User: The target is a bacterial arsenate reductase family protein: MQFYGYKNCSSCKSAEKFLTQKKIPYAFIDVTSTPPSAKELTRFHKISGLELKKFLNTSGEVYREMGLKDKLSSMSEAEIIKLLASNGRLIKRPLIASDDQITLGFKEEHMKVWTTK

The starting minibinder is: MTEEDKKELAELLRKNPEYLKEFFERYGFTPEEVANSPFMMAIFRNAMANNAENRLKRDYSKMSEDERKAYKRMIELAKKL

Predicted starting complex, target first:
């Protein structure tokens, strides 16, 4: 199970606490230095069934600086995937991935997918 | 970005083929995509700088002095785009 996060992220800390308390093992990956590749993000998108825009950190500085609010509706899926892969600061944190499940951000109710064996 | 800067960036990329290999494996850009879409061009420019920065963070101790200088210069030029 891959855990893409950032060391000073409160949602990441909450998610780690949830997984540790449930004794669920994971590999922590710094999303800023080692973002998922375009191929990996394509797979995560397919598994999640979510719109690609849900993968974006819309409260982040990079999102605002690039003016993505006004541009996103004009972008293809390929453009959005390569954008996310190009800058891990644009990826919503934490991104938690297994072979068949994805979660984005921290909501305790969404985290329960990781407790089913 | 000036024409001189573009020529310098192209030469740096030509001299560092492992960077181009890793870059295209990670992102899958084609020349046509970049040439025909302003969004794809902007994403390409962002990826150029960020990929070089990430490489320097991960592999600095494994790089020669010439490689370190080349990557630092690539980052500078990419940020002028």

Reply: Every structure and binding effect discussed here is a computer prediction, not a measurement.

User: What do the binder mutations Y27V, F29K, F39N and N46Y do? Y27 rests on target A85 and S86, F29 on K82, and F39 on K71, S74, M75 and E79, while N46 grazes S86 and N87.

Reply: This variant comes out far behind the start in the prediction, with no reliable docking. Removing aromatic rings probably costs nonpolar contact, and K29 could repel target K82.

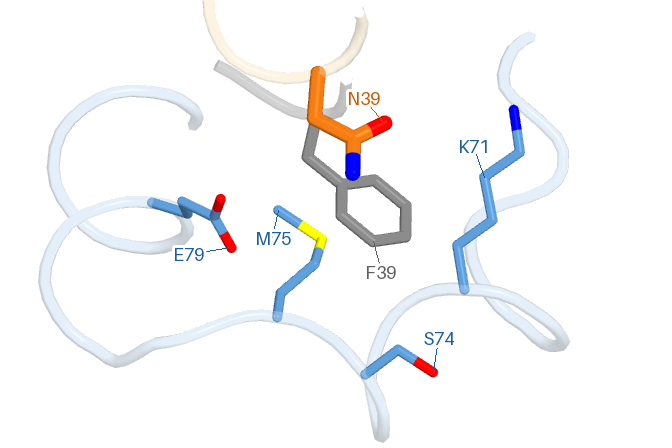
F39N overlaid on the earlier pose near target K71, M75 and E79, with the old side chain gray, the new orange and target residues blue. These views use one predicted model apiece and draw its polar contacts as dashes; a bond that most other predictions lack is treated as absent in the text.

User: How about Y27Q, E33R, A47L and R58S? Y27 and A47 meet target S86, E33 forms a salt bridge with K82, and R58 hydrogen-bonds to the S33 backbone.

Reply: The prediction puts it far behind, and its placement is uncertain. One plausible cause is that E33R turns attraction to target K82 into repulsion.

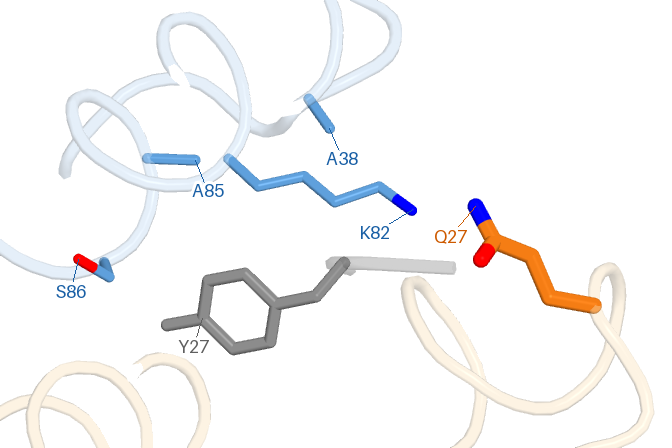
Y27Q overlaid on the earlier pose near target A85 and S86.

User: And Y27V, E33D, F39V and I43L? Alongside the contacts already described, I43 lies against target E79, K82 and L83.

Reply: It comes out about level, so the start remains the working design. V27 still meets target A85 and S86, and D33 keeps the salt bridge, while V39 retains only M75 and L43 only L83. Preserving charge and nonpolar character may explain the tolerance.

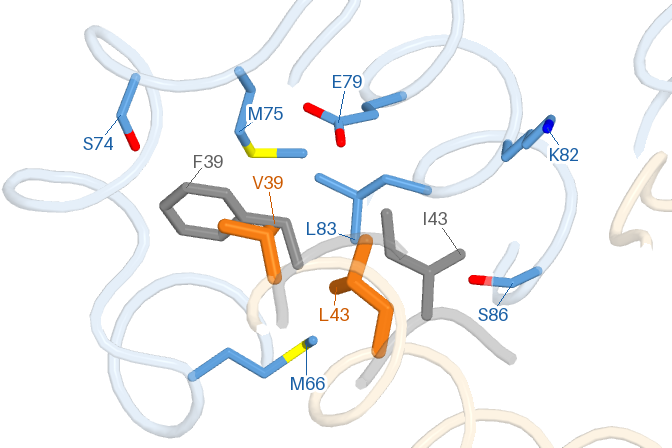
I43L and F39V near target M75, E79 and L83.

User: What about E18K, which has no lasting target contact, with N46M at the lightly touching position 46?

Reply: The prediction is essentially unchanged, and neither is kept. M46 reaches target M66 and N87, and binder F39 also meets M66. However, F39 leaves target S74 and E79, and binder S37 loses its hydrogen bond to E79, so gains may cancel losses.

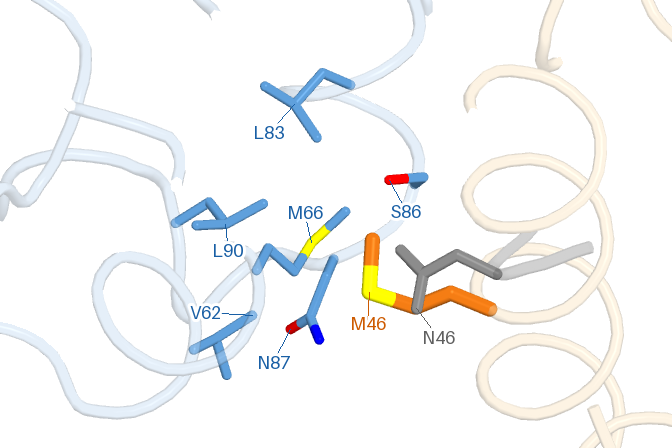
N46M near target M66 and N87.

User: Take M40F, R45F, N50L and A52K. M40 lies against target E79 and K82, N50 hydrogen-bonds to the S86 backbone, and the others make no steady contact.

Reply: That set falls far behind, with no dependable predicted complex. Leucine's side chain cannot make N50's hydrogen bond, and a rigid ring may fit poorly where flexible M40 sits.

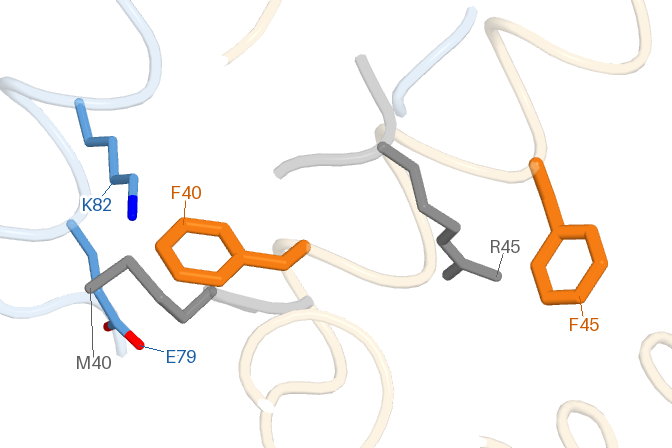
M40F and R45F with target E79 and K82.

User: What of R26K, F39Y, N46F and N50R? R26 hydrogen-bonds to the backbone of target P35 and A38 and touches S37; the others hold their starting contacts.

Reply: It trails by a wide margin and has no trustworthy pose. Lysine keeps the charge but may not reach target P35 as arginine does, and R50 may be too long for the S86 bond.

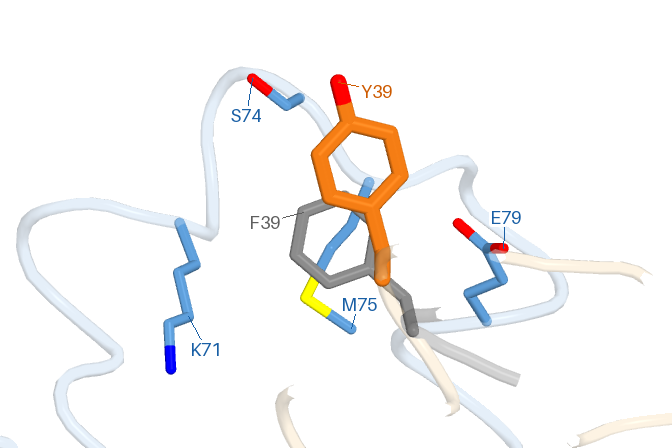
F39Y near target K71, M75 and E79.

User: Suppose Y27S and I43V shrink the residues beside target A85 and L83, with N51Q and S61K at positions lacking steady contact?

Reply: This one comes out far ahead in the prediction and becomes the working design. S27 only skims target A38, K82 and A85, and V43 keeps L83. Binder F39 gains target M66 and L68, although the hydrogen bonds from binder G28 and S37 disappear. Smaller neighbors may let the ring settle into that hydrophobic patch, but no single mutation can be credited.

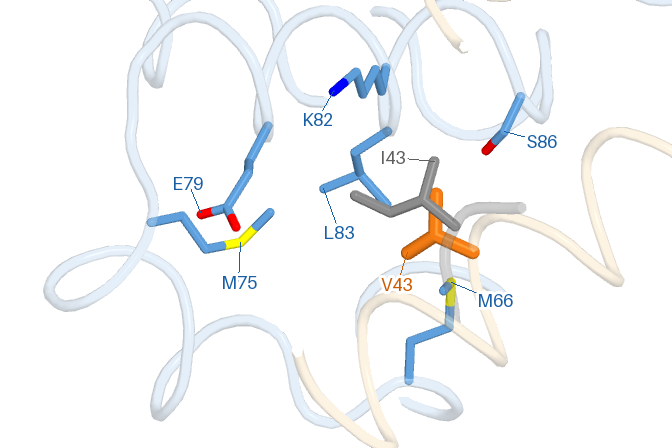
I43V near target M66, K82 and L83.

User: From there, what do D5E, S27Y, N46F and N50L give? D5 is off the interface, S27 skims target A85, N46 brushes M66 and S86, and N50 bonds to S86.

Reply: They land far behind, without a credible docked arrangement. Restored bulk at 27, a ring at 46 or the missing N50 bond could each contribute.

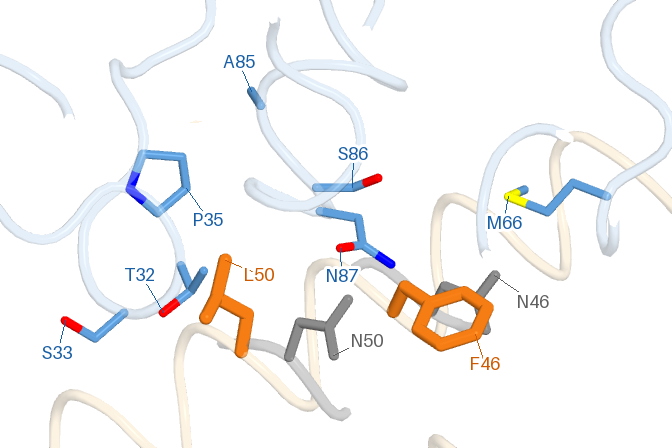
N50L and N46F near target M66, S86 and N87.

User: And R26K, E33R and K57S? R26 grips the backbone at target P35, E33 pairs with K82, and K57 touches S33 near positively charged R89.

Reply: The variant drops far behind and cannot be placed reliably. Any relief of repulsion with target R89 is probably outweighed by altering R26 and reversing E33's charge.

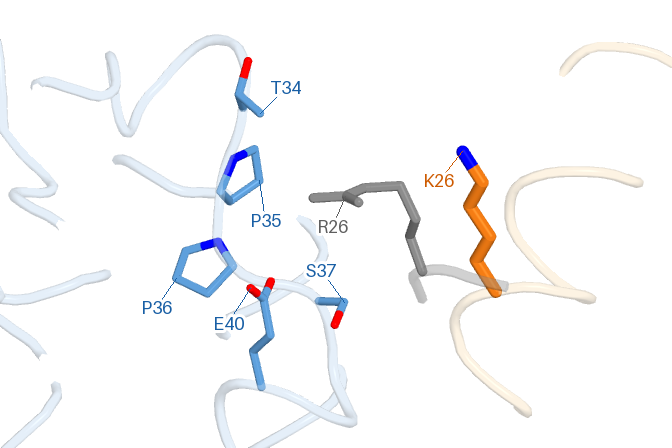
R26K near target P35, S37 and E40.

User: Consider R26T, E33I, A47F and N50R, replacing contacts with target P35, K82 and, for both A47 and N50, S86.

Reply: The predicted result is far behind, with docking unresolved. Threonine is probably too short for target P35, isoleucine cannot form a salt bridge, and phenylalanine may crowd S86.

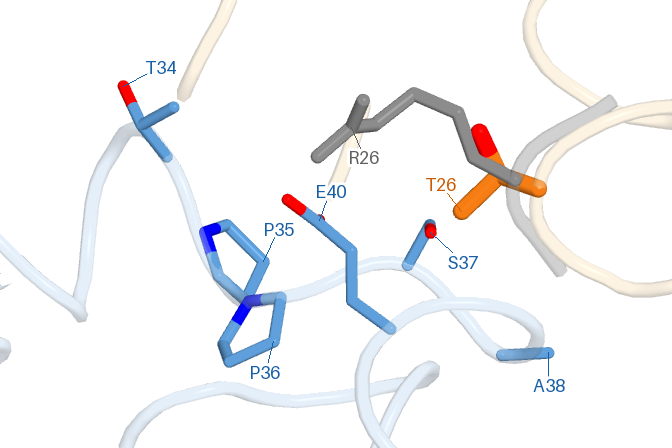
R26T overlaid on the earlier pose near target P35, S37 and A38.

User: What happens with G28A and E33D? G28 grazes target A38 and K82, and E33 makes the salt bridge.

Reply: The pair comes out far behind. Both new residues touch target K82 and the bridge survives, but binder M40 loses K82. Since E33D appears in an earlier level variant, G28A is the likelier cause, perhaps because this loop needs glycine's flexibility.

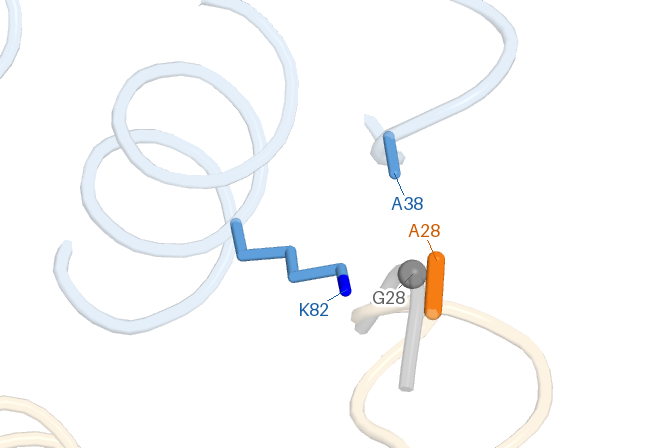
G28A beside target A38 and K82.

User: How do T30E, N46M and A49T fare? Only N46 touches the target, lightly, at M66 and S86.

Reply: They come out ahead in the prediction, and all join the working design. M46 lies against target M66 and N87, plausibly extending the hydrophobic contact beside binder F39. E30 and T49 make no steady contact. N46M also appears in a level variant, so any benefit may depend on its surroundings.

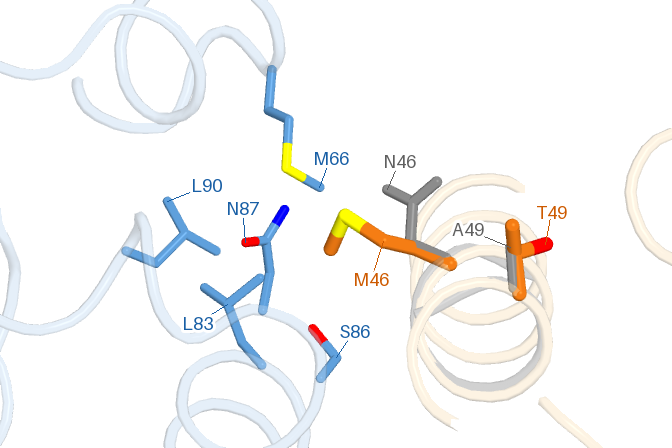
N46M and A49T with target M66, L83 and N87.

User: What if M40F and M46Y replace the methionines against target E79 and K82, and M66 and N87, respectively?

Reply: The prediction leaves that far behind. F40 meets target M75 and E79, while Y46 touches M66 and hydrogen-bonds to E65. Yet binder N50 loses its bond to target S86, suggesting that the rings nudge their helix out of position.

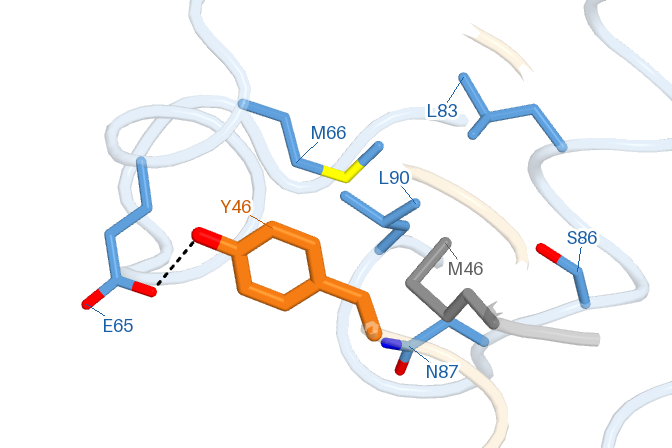
M46Y near target E65, M66 and N87.

User: And S27A, E33R, M40A and M46W? S27 skims target A85, E33 and M40 meet K82, and M46 meets M66.

Reply: Far behind is where it lands, with no well-defined complex. R33 probably repels target K82, alanine gives up M40's reach, and tryptophan may be too bulky.

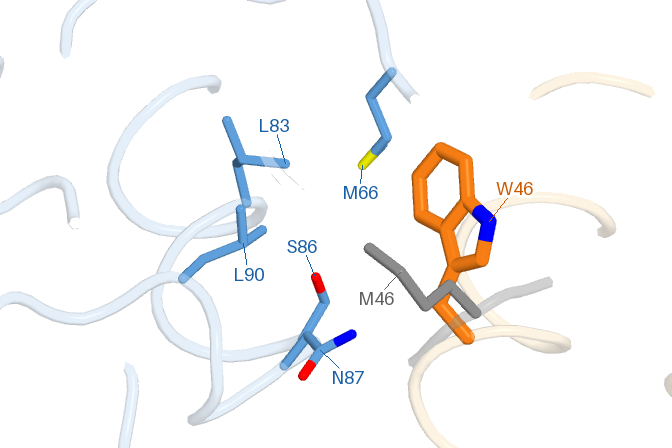
M46W overlaid on the earlier pose near target M66 and N87.

User: What about E25G, R26H and R58V? E25 brushes target S37, while R26 and R58 bond to the backbone at P35 and S33.

Reply: These also come out far behind, and the binding position is unclear. The shorter replacements probably miss the target backbone, and glycine may loosen the helix carrying residue 26.

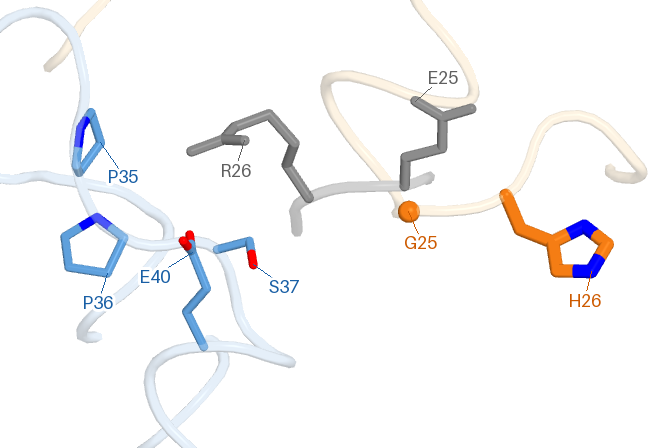
R26H and E25G overlaid on the earlier pose near target P35 and S37.

User: Do M40N and M46Q change things, putting amides where the methionines meet target K82 and M66?

Reply: The variant slips far behind in the prediction. N40 has no lasting contact, Q46 only grazes target E65, M66 and N87, and binder N50 and R58 lose their backbone bonds. Polar amides seem poor substitutes for methionine's nonpolar surface here.

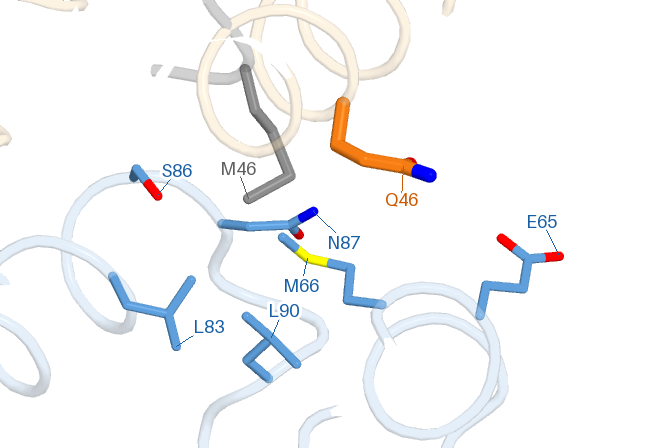
M46Q near target E65, M66 and N87.

User: What do K6A and Y19F do, given that neither old residue steadily touches the target?

Reply: They move ahead in the prediction and enter the working design. Neither new residue makes steady contact. Binder V43 gains target K82, binder N54 replaces R58 in bonding to the target S33 backbone, and binder K57 leaves target S33 and R89. A subtle change in the binder's fold could be responsible, but the contacts do not settle it.

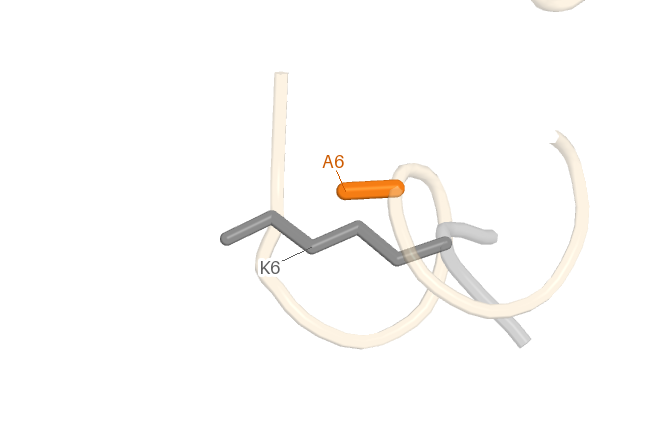
K6A, with no target residue close enough to show.

User: How about F39Y, N50D and N54H? F39 sits among target M66, L68, K71 and M75, while N50 and N54 bond to the backbone at S86 and S33.

Reply: The combination ends up far behind, and the binder shifts. D50 forms a salt bridge with target R89, but both backbone bonds vanish, as does binder R26's bond to P35. Y39 keeps only target M66 and K71. Aspartate lacks asparagine's hydrogen-bond donor, and tyrosine's hydroxyl may suit the hydrophobic patch poorly.

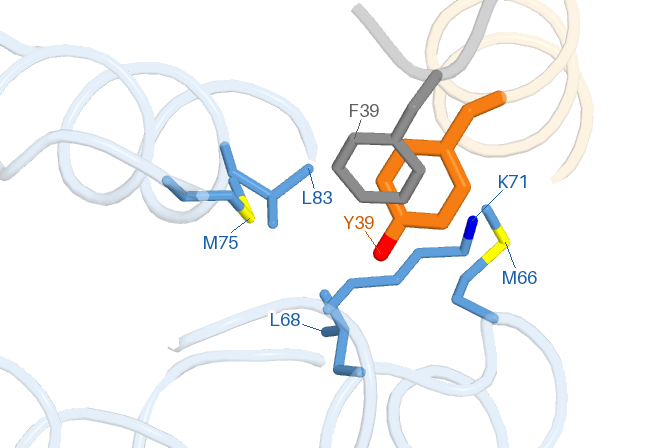
F39Y among target M66, L68, K71 and M75.

User: And E33K, F39W, M40S and N50Q? E33 and M40 meet target K82, F39 fills the patch around M66, and N50 bonds to S86.

Reply: In the prediction it comes out far behind. W39 keeps the patch and adds target L83, but K33 and S40 lose steady contact, and Q50 touches N87 instead of bonding to S86. Those losses probably outweigh anything the larger ring offers.

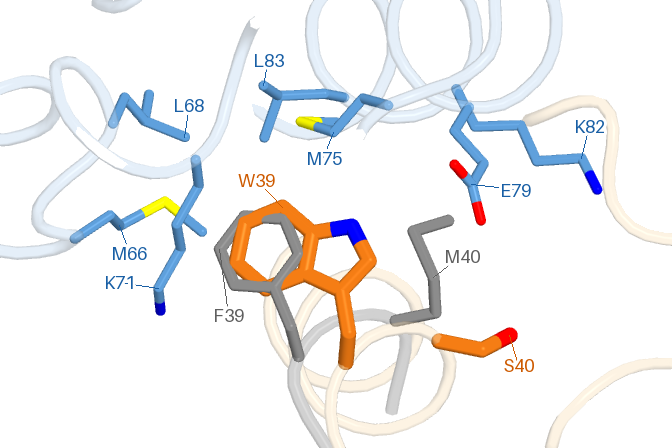
F39W and M40S near target M66, M75, K82 and L83.

User: Which design is best overall?

Reply: The one carrying K6A, Y19F, Y27S, T30E, I43V, N46M, A49T, N51Q and S61K comes out far ahead of the start, with a confidently predicted interface. Its sequence is: MTEEDAKELAELLRKNPEFLKEFFERSGFEPEEVANSPFMMAVFRMAMTNQAENRLKRDYKKMSEDERKAYKRMIELAKKL

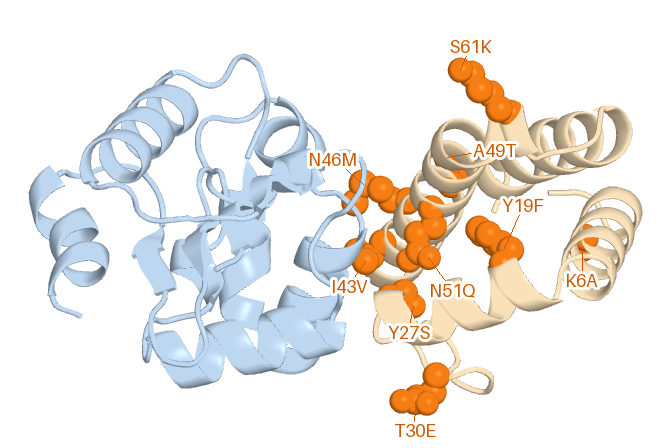
The final complex, with the target pale blue, the binder pale orange and changed side chains as orange spheres.

User: What does this target want from a binder?

Reply: The predictions favor a hydrophobic center: binder F39 against target M66, L68, K71 and M75, compact V43 against K82 and L83, and flexible methionines at 40 and 46 against E79 and M66, respectively. Small residues suit binder positions 27 and 47, with glycine at 28. Target K82 is best met by an acidic residue at binder 33, with F29 alongside.

Around that center, they favor hydrogen bonds to the target backbone: binder N50 to S86, N54 to S33, and R26 to P35 and A38. In the best design, R26 also forms a salt bridge with target E40.

They disfavor positive charge at binder 33, replacing R26 or N50, and aromatic or polar substitutes for the methionines. Because these mutations come in groups, each preference remains an inference.